# Sculpting a minibinder for a MerR-type domain

The target is a bacterial HTH merR-type domain-containing protein, with this sequence: MTEELTVLTGTLLDEDIRCSLGDLCRICNVSAEFIHDMIEEGVITPVGRTPRQWRFGCTEIRRVQITLRLQRDLRINLPGCALVLDLLEELEELRRLHRR

The starting design is a 65-residue minibinder: SKKKREEFVEKLNELATEISALRKKMKRKIESGDADDDELDDLRDEIESLLEKVIDLIEDYIKNN

Folding the sequences together gives this model.
Amino acid sequence: MTEELTVLTGTLLDEDIRCSLGDLCRICNVSAEFIHDMIEEGVITPVGRTPRQWRFGCTEIRRVQITLRLQRDLRINLPGCALVLDLLEELEELRRLHRR
Amino acid sequence: SKKKREEFVEKLNELATEISALRKKMKRKIESGDADDDELDDLRDEIESLLEKVIDLIEDYIKNN
């Protein structure tokens, strides 16, 4: 699909998807190399094909922040952090459905 | 204890690394078009087996700590 459709979809579905790679690095105080590693391991997923075009939403910011705590406090590696984040999101969804 | 927590994390990291490698292998086969349905099913089964071990590891740690 075209760039225009991608932008409209992002704007309509997630108003927070606006952070560049540089913004994410500054917000979370991490290197671009670390962000690349997180993408490789599936911890976060950008919108866009190249690093210059990458955009990240609030979900990705939260995942970076949790990952930093998991590594610092528990020494869980990046593949482990990806698993933990996915499980936490599944648990949050189950709790939301039970509450309604 | 600290020693039991470190052993738990070591095993978690090992399982997670193995799962990551299998997921990357699946992704490469799908993207290349070389994917055979039986091969993909075998890889999925292997990942599911490892995820069960992760769940068992977590449950075991919680029960004993």
């Amino acid at each position: 699909m075209t760039e225009e459709l991608t932008v409209l979809t992002g704007t309509l579905l997630d108003e927070d998807i606006r952070c560049s790679l540089g913004d994410l690095c500054r917000i979370c105080n991490v290197s671009a190399e670390f962000i690349h590693d997180m993408i490789e391991e599936g911890v976060i997923t950008p919108v866009g094909r190249t690093p210059r075009q990458w955009r990240f939403g609030c979900t990705e910011i939260r995942r970076v922040q949790i990952t930093l705590r998991l590594q610092r406090d528990l020494r869980i590696n990046l593949p482990g952090c990806a698993l933990v984040l996915d499980l936490l999101e599944e648990l949050e969804e189950l709790r939301r459905l039970h509450r309604r | 204890s600290k020693k039991k927590r470190e052993e738990f994390v070591e095993k978690l990291n090992e399982l997670a690394t193995e799962i990551s490698a299998l997921r990357k292998k699946m992704k490469r086969k799908i993207e290349s078009g070389d994917a055979d349905d039986d091969e993909l099913d075998d890889l999925r089964d292997e990942i599911e087996s490892l995820l069960e071990k992760v769940i068992d590891l977590i449950e075991d740690y919680i029960k004993n700590n």

The binder's first helix lies across the target's Arg75–Ile76–Asn77 loop and the helical residues Pro79 and Leu83, reaching an acidic pair, Glu40 and Glu41. None of these binders has been made or tested, so every structure and binding effect here is a prediction.

All substitutions are in the binder. Each design is built on, and compared with, the best one so far, called the parent.

## 1. Positions 12, 19 and 54

With Leu12 to Met, Ile19 to Glu and Val54 to Ile, would the complex be more or less stable? Less stable, by prediction.

In the parent, Leu12 rests on the target's Ile76, while Ile19 packs against its Leu83 and Val54 grazes that same leucine. The variant has no reliable docked position. A charge beside greasy Leu83 is a plausible culprit, though the substitutions cannot be separated.

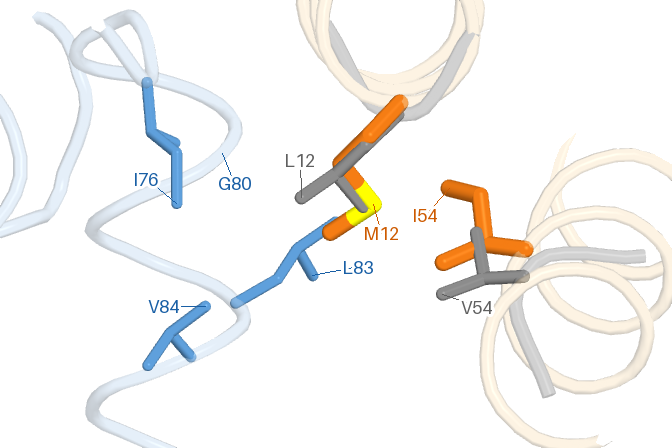
Leu12 to Met and Val54 to Ile, with old side chains gray, new ones orange, and the target's Ile76, Gly80, Leu83 and Val84 blue. Each close-up shows one of several predicted models, with close polar atoms joined by dashes; only those that persist from model to model count as bonds in the text.

## 2. Positions 17, 27 and 51

Are Thr17 to Asn, Lys27 to Arg and Leu51 to Lys harmful or helpful? Helpful, the prediction says, and this becomes the parent.

Asn17 keeps threonine's hydrogen bond to the target's Asn77. Arg27 forms a salt bridge with the target's Glu40, where lysine had no lasting contact. Position 51 loses a faint touch on the target's Leu83, and the binder's Ala16 also stops packing there. Arginine's longer reach may explain the gain, but it is not tested alone.

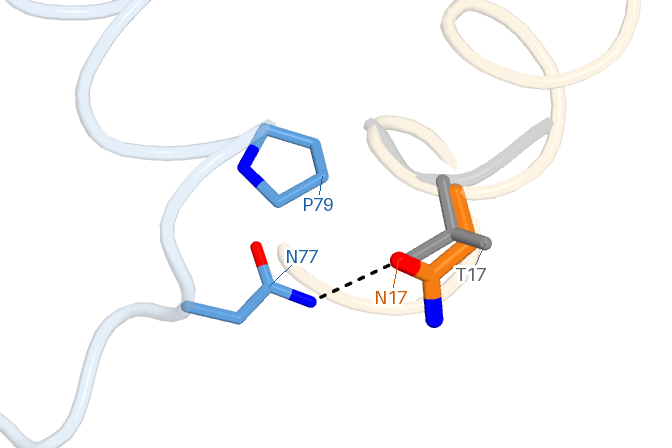
Thr17 to Asn, with the target's Asn77 and Pro79.

## 3. Positions 9, 13 and 17

Is a variant with Val9 to Glu, Asn13 to Lys and Asn17 to His an upgrade or a downgrade? A large downgrade in predicted binding.

All of these positions grip the target's loop. Val9 and Asn13 pack on Ile76, Asn13 hydrogen-bonds to the backbone of Arg75 and Asn77, and Asn17 bonds to Asn77. With them replaced, no convincing complex emerges.

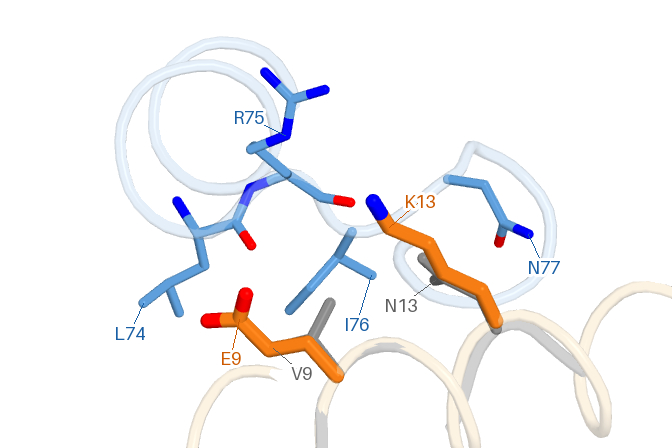
Asn13 to Lys and Val9 to Glu, overlaid on the parent's pose beside the target's Leu74, Arg75, Ile76 and Asn77.

## 4. Positions 9 and 13

Would Val9 to Ala with Asn13 to Lys be expected to raise or lower binding? Lower it sharply, most likely.

Even with Asn17 intact and position 9 uncharged, the binder's placement is uncertain. Alanine offers the target's Ile76 less surface, and lysine cannot both donate and accept hydrogen bonds as asparagine's amide does. Either loss could matter.

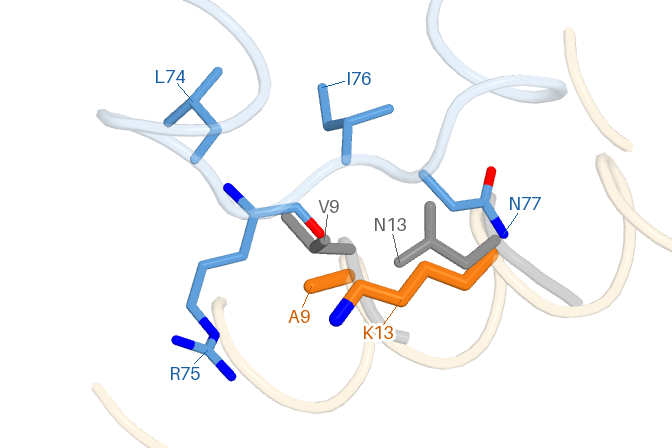
Asn13 to Lys and Val9 to Ala, superimposed on the parent's pose near the target's Leu74, Arg75, Ile76 and Asn77.

## 5. Positions 9, 20 and 27

Do Val9 to Ala, Ser20 to Gly and Arg27 to Gln make an improvement or a regression? A severe regression in modelled binding.

The substitutions shrink the side chain on the target's Ile76, remove the serine that bonds to its Glu41 and packs on its Pro79, and neutralize the partner of its Glu40. No trustworthy binding mode remains, perhaps because both ends of the interface weaken together.

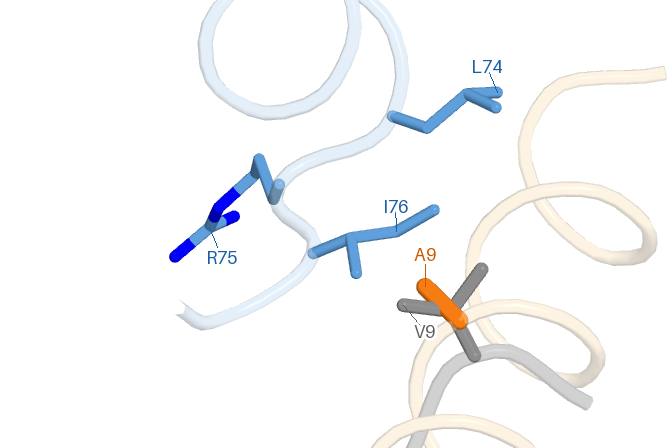
Val9 to Ala, with the target's Leu74, Arg75 and Ile76.

## 6. Positions 9, 24 and 54

If Val9 to Ala, Lys24 to Glu and Val54 to Thr went in, would the complex gain or lose stability? It is predicted to lose a great deal.

Ala9 only brushes the target's loop. Lys24 packs on the target's Glu40 and pairs with its Glu41, whereas Glu24 holds neither, as charge repulsion would suggest. The binder shifts: Thr54 settles on the target's Leu83 and Leu87, and other new packing appears, but Ser20 loses its contacts and Asn13 a backbone hydrogen bond.

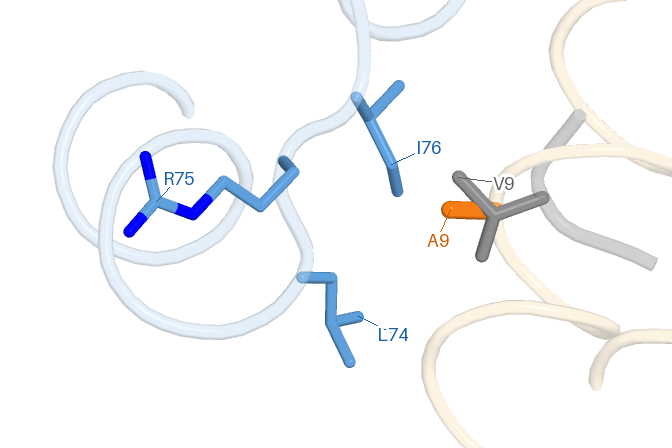
Val9 to Ala, beside the target's Leu74, Arg75 and Ile76.

## 7. Positions 12 and 59

Do Leu12 to Phe and Glu59 to Leu hurt or help? They appear to help predicted binding, and both are carried forward.

Leucine packs only on the target's Ile76, while the broader ring also covers Gly80, Leu83 and Val84. Asn13 gives up the hydrogen bond from its own backbone to the target's Asn77. Position 59 stays out of the interface, so better filling of this hydrophobic patch is the likelier cause.

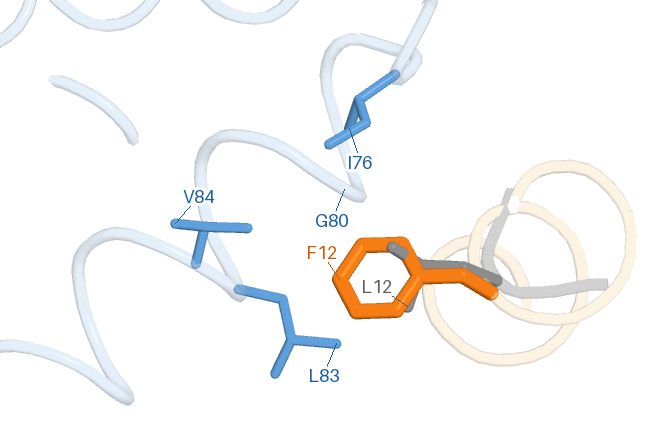
Leu12 to Phe, with the target's Ile76, Gly80, Leu83 and Val84.

## 8. Position 5

For binding, is Arg5 to Leu an upgrade or a downgrade? A predicted upgrade, and the new parent.

Arginine has no steady partner on the target, and leucine just reaches its Leu74. A nonpolar neighbor should suit that residue, though so light a contact may not be the whole explanation.

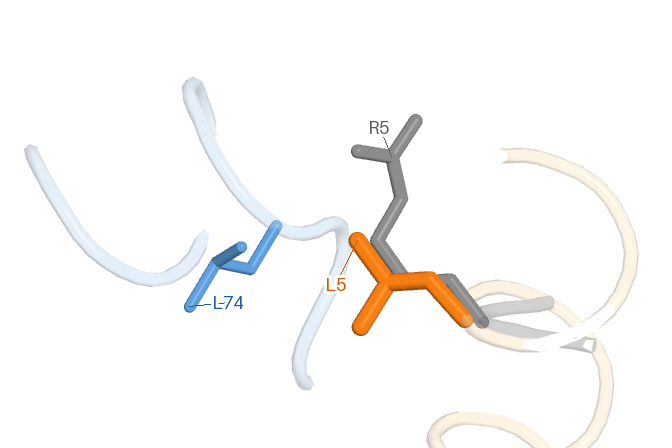
Arg5 to Leu, with the target's Leu74.

## 9. Position 16

Should Ala16 to Gly raise or lower binding? Lower it, according to the prediction.

Alanine's methyl group packs on the target's Pro79, while glycine merely skims Pro79 and Gly80. A salt bridge that the parent now makes, from its Lys51 to the target's Glu90, also disappears. Lost packing and glycine's poor helix propensity may both cost something in this setting.

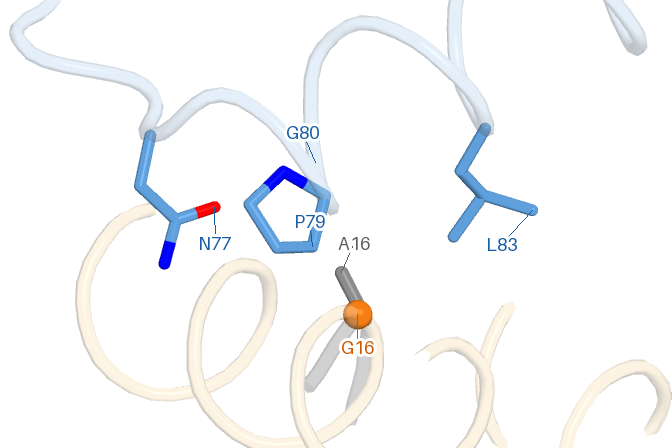
Ala16 to Gly, with the target's Asn77, Pro79, Gly80 and Leu83.

## 10. Positions 16, 23 and 26

Is Ala16 to Gly, joined by Arg23 to Lys and Met26 to Ala, an improvement or a regression? A major regression in computed binding.

Gly16 again makes only glancing contacts, and position 26 makes none before or after. Arg23 pairs with the target's Asp86 and hydrogen-bonds to its Glu41 backbone, whereas Lys23 hardly reaches Asp86. Arg27 also loses a hydrogen bond to the target's Glu40 backbone. Charge alone may not replace arginine's branched, multiply bonding tip.

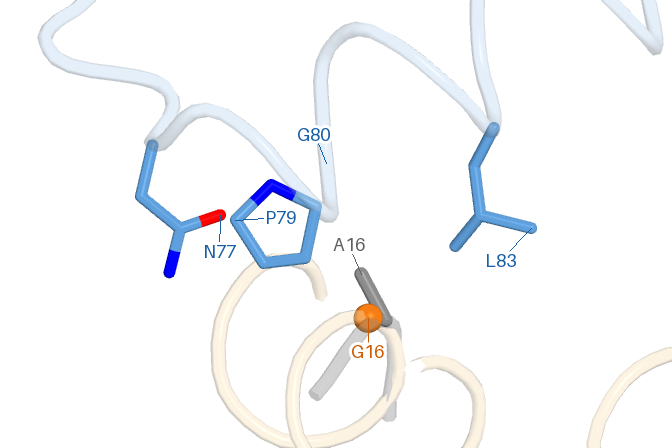
Ala16 to Gly, near the target's Asn77, Pro79, Gly80 and Leu83.

## 11. Positions 16, 25 and 55

With Ala16 to Gly, Lys25 to Glu and Ile55 to Val, would the complex be more or less stable? Less stable, as modelled.

Positions 25 and 55 have no persistent target contact in either form. Position 16 again trades packing on the target's Pro79 for faint touches, and the outcome resembles that of glycine alone.

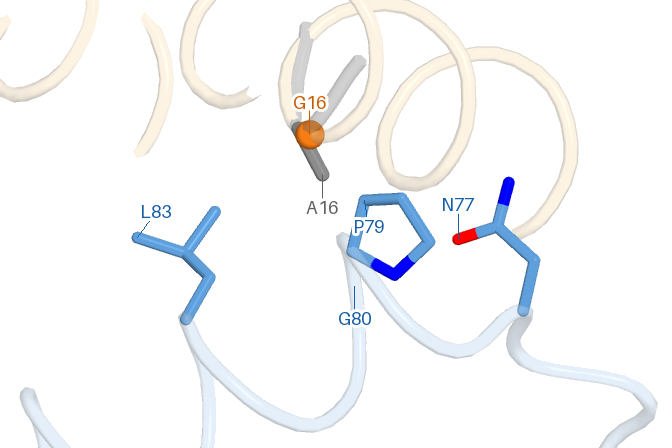
Ala16 to Gly, facing the target's Asn77, Pro79, Gly80 and Leu83.

## 12. Position 9

Is Val9 to Trp harmful or helpful? Harmful to predicted binding, it seems.

Valine packs on the target's Ile76, and tryptophan spreads over Leu74 and Arg75 as well. The contacts do not explain the loss, but they show that covering more surface does not guarantee a better fit.

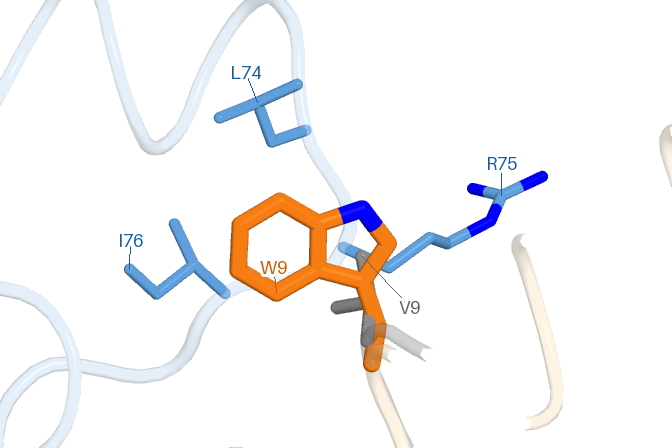
Val9 to Trp, with the target's Leu74, Arg75 and Ile76.

## 13. Positions 4, 16 and 54

Do Lys4 to Ala, Ala16 to Gly and Val54 to Ala add up to an upgrade or a downgrade? An upgrade in predicted binding, and all are kept.

Position 4 stays clear of the target, Gly16 again touches it only lightly, and Ala54 preserves valine's packing on its Leu83. The binder's Ile55 now packs on the target's Leu87, although its Glu48 comes close to the like-charged Glu90.

Since Gly16 alone is unfavorable, its companions evidently matter. Smaller side chains at 16 and 54 may let the second helix settle closer.

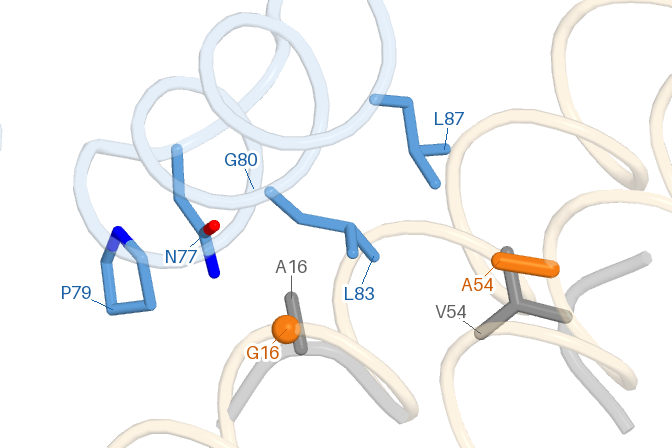
Ala16 to Gly and Val54 to Ala, with the target's Asn77, Pro79, Gly80, Leu83 and Leu87.

## 14. Positions 20 and 51

Would Ser20 to Ile with Lys51 to Leu be expected to raise or lower binding? Lower it greatly, most likely.

Ser20 bonds to the target's Glu41 and packs on its Pro79, while Lys51 lies along its Leu87 and pairs with its Glu90. Neither replacement can make those polar interactions, and the variant finds no dependable placement. Leucine occupies position 51 in the starting design, which casts more suspicion on bulky Ile20.

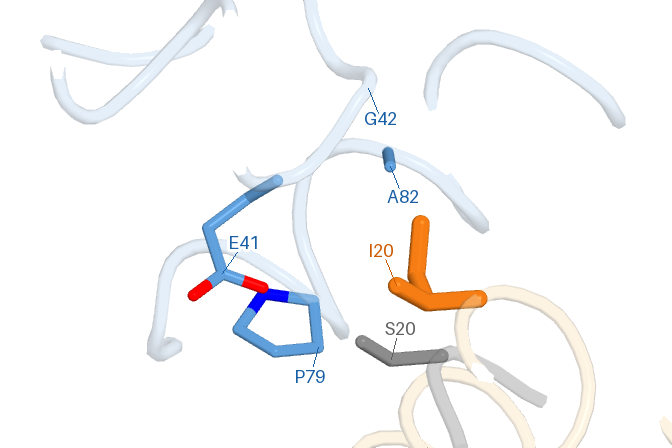
Ser20 to Ile, with the target's Glu41, Gly42, Pro79 and Ala82.

## 15. Position 15

Is Leu15 to Tyr an improvement or a regression? Neither; predicted binding is on par, and the parent stays.

Both side chains only graze the target's Leu83, suggesting a position at the rim where a ring adds little.

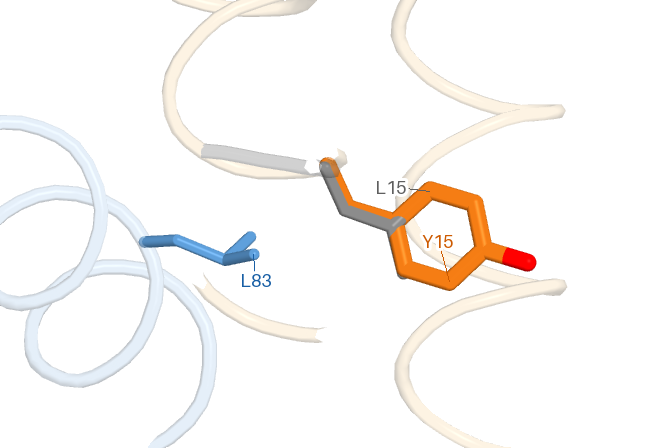
Leu15 to Tyr, with the target's Leu83.

## 16. Positions 15 and 27

If Leu15 to Trp and Arg27 to Lys went in, would the complex be more or less stable? Much less stable, by prediction.

Trp15 loses the light touch on the target's Leu83, and Lys27 loses the salt bridge to its Glu40. This echoes the starting lysine's lack of contact, though tryptophan may share the blame.

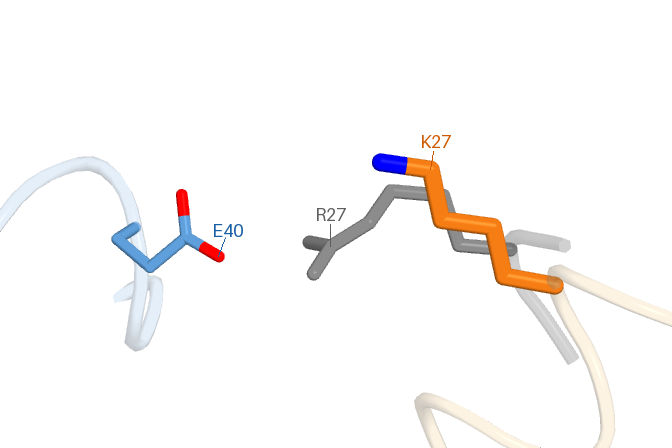
Arg27 to Lys, with the target's Glu40.

## What this target wants

The best overall is design 13, which includes the substitutions from designs 2, 7 and 8. Its modelled interface is confident, and its predicted binding is far better than the starting design's.

Its sequence is: SKKALEEFVEKFNELGNEISALRKKMRRKIESGDADDDELDDLRDEIESLKEKAIDLILDYIKNN

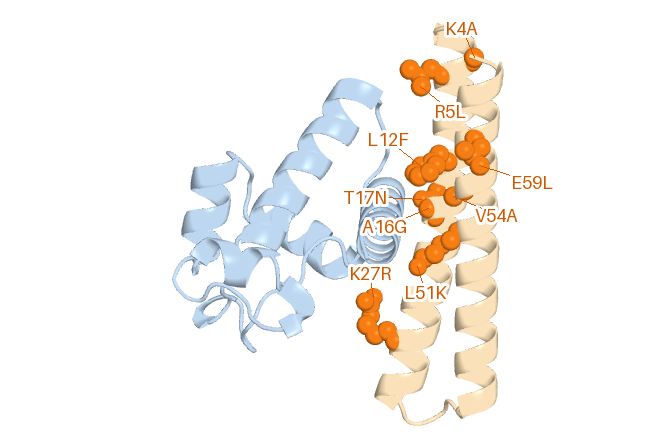
The final complex, with the target pale blue, the binder pale orange, and side chains that differ from the start as orange spheres.

The predictions favor a hydrophobic center of well-matched sizes. That means the binder's Val9 on the target's Ile76, Phe12 across Ile76, Gly80, Leu83 and Val84, Ile19 and Ala54 on Leu83, and Ile55 on Leu87, with Leu5 helping at the edge.

Around it, they favor compact hydrogen-bonding side chains: Asn13 and Asn17 for the target's loop, and Ser20 for its Glu41. The target's acids call for positive partners, with Arg23 at Asp86, Lys24 at Glu41, Arg27 at Glu40 and Lys51 at Glu90.

The predictions argue against tryptophan at position 9, and against glycine at 16 on its own. On evidence from combined substitutions only, they also discourage alanine or glutamate at 9, glutamate at 19 or 24, replacing Asn13 or Ser20, and swapping Arg23 or Arg27 for lysine.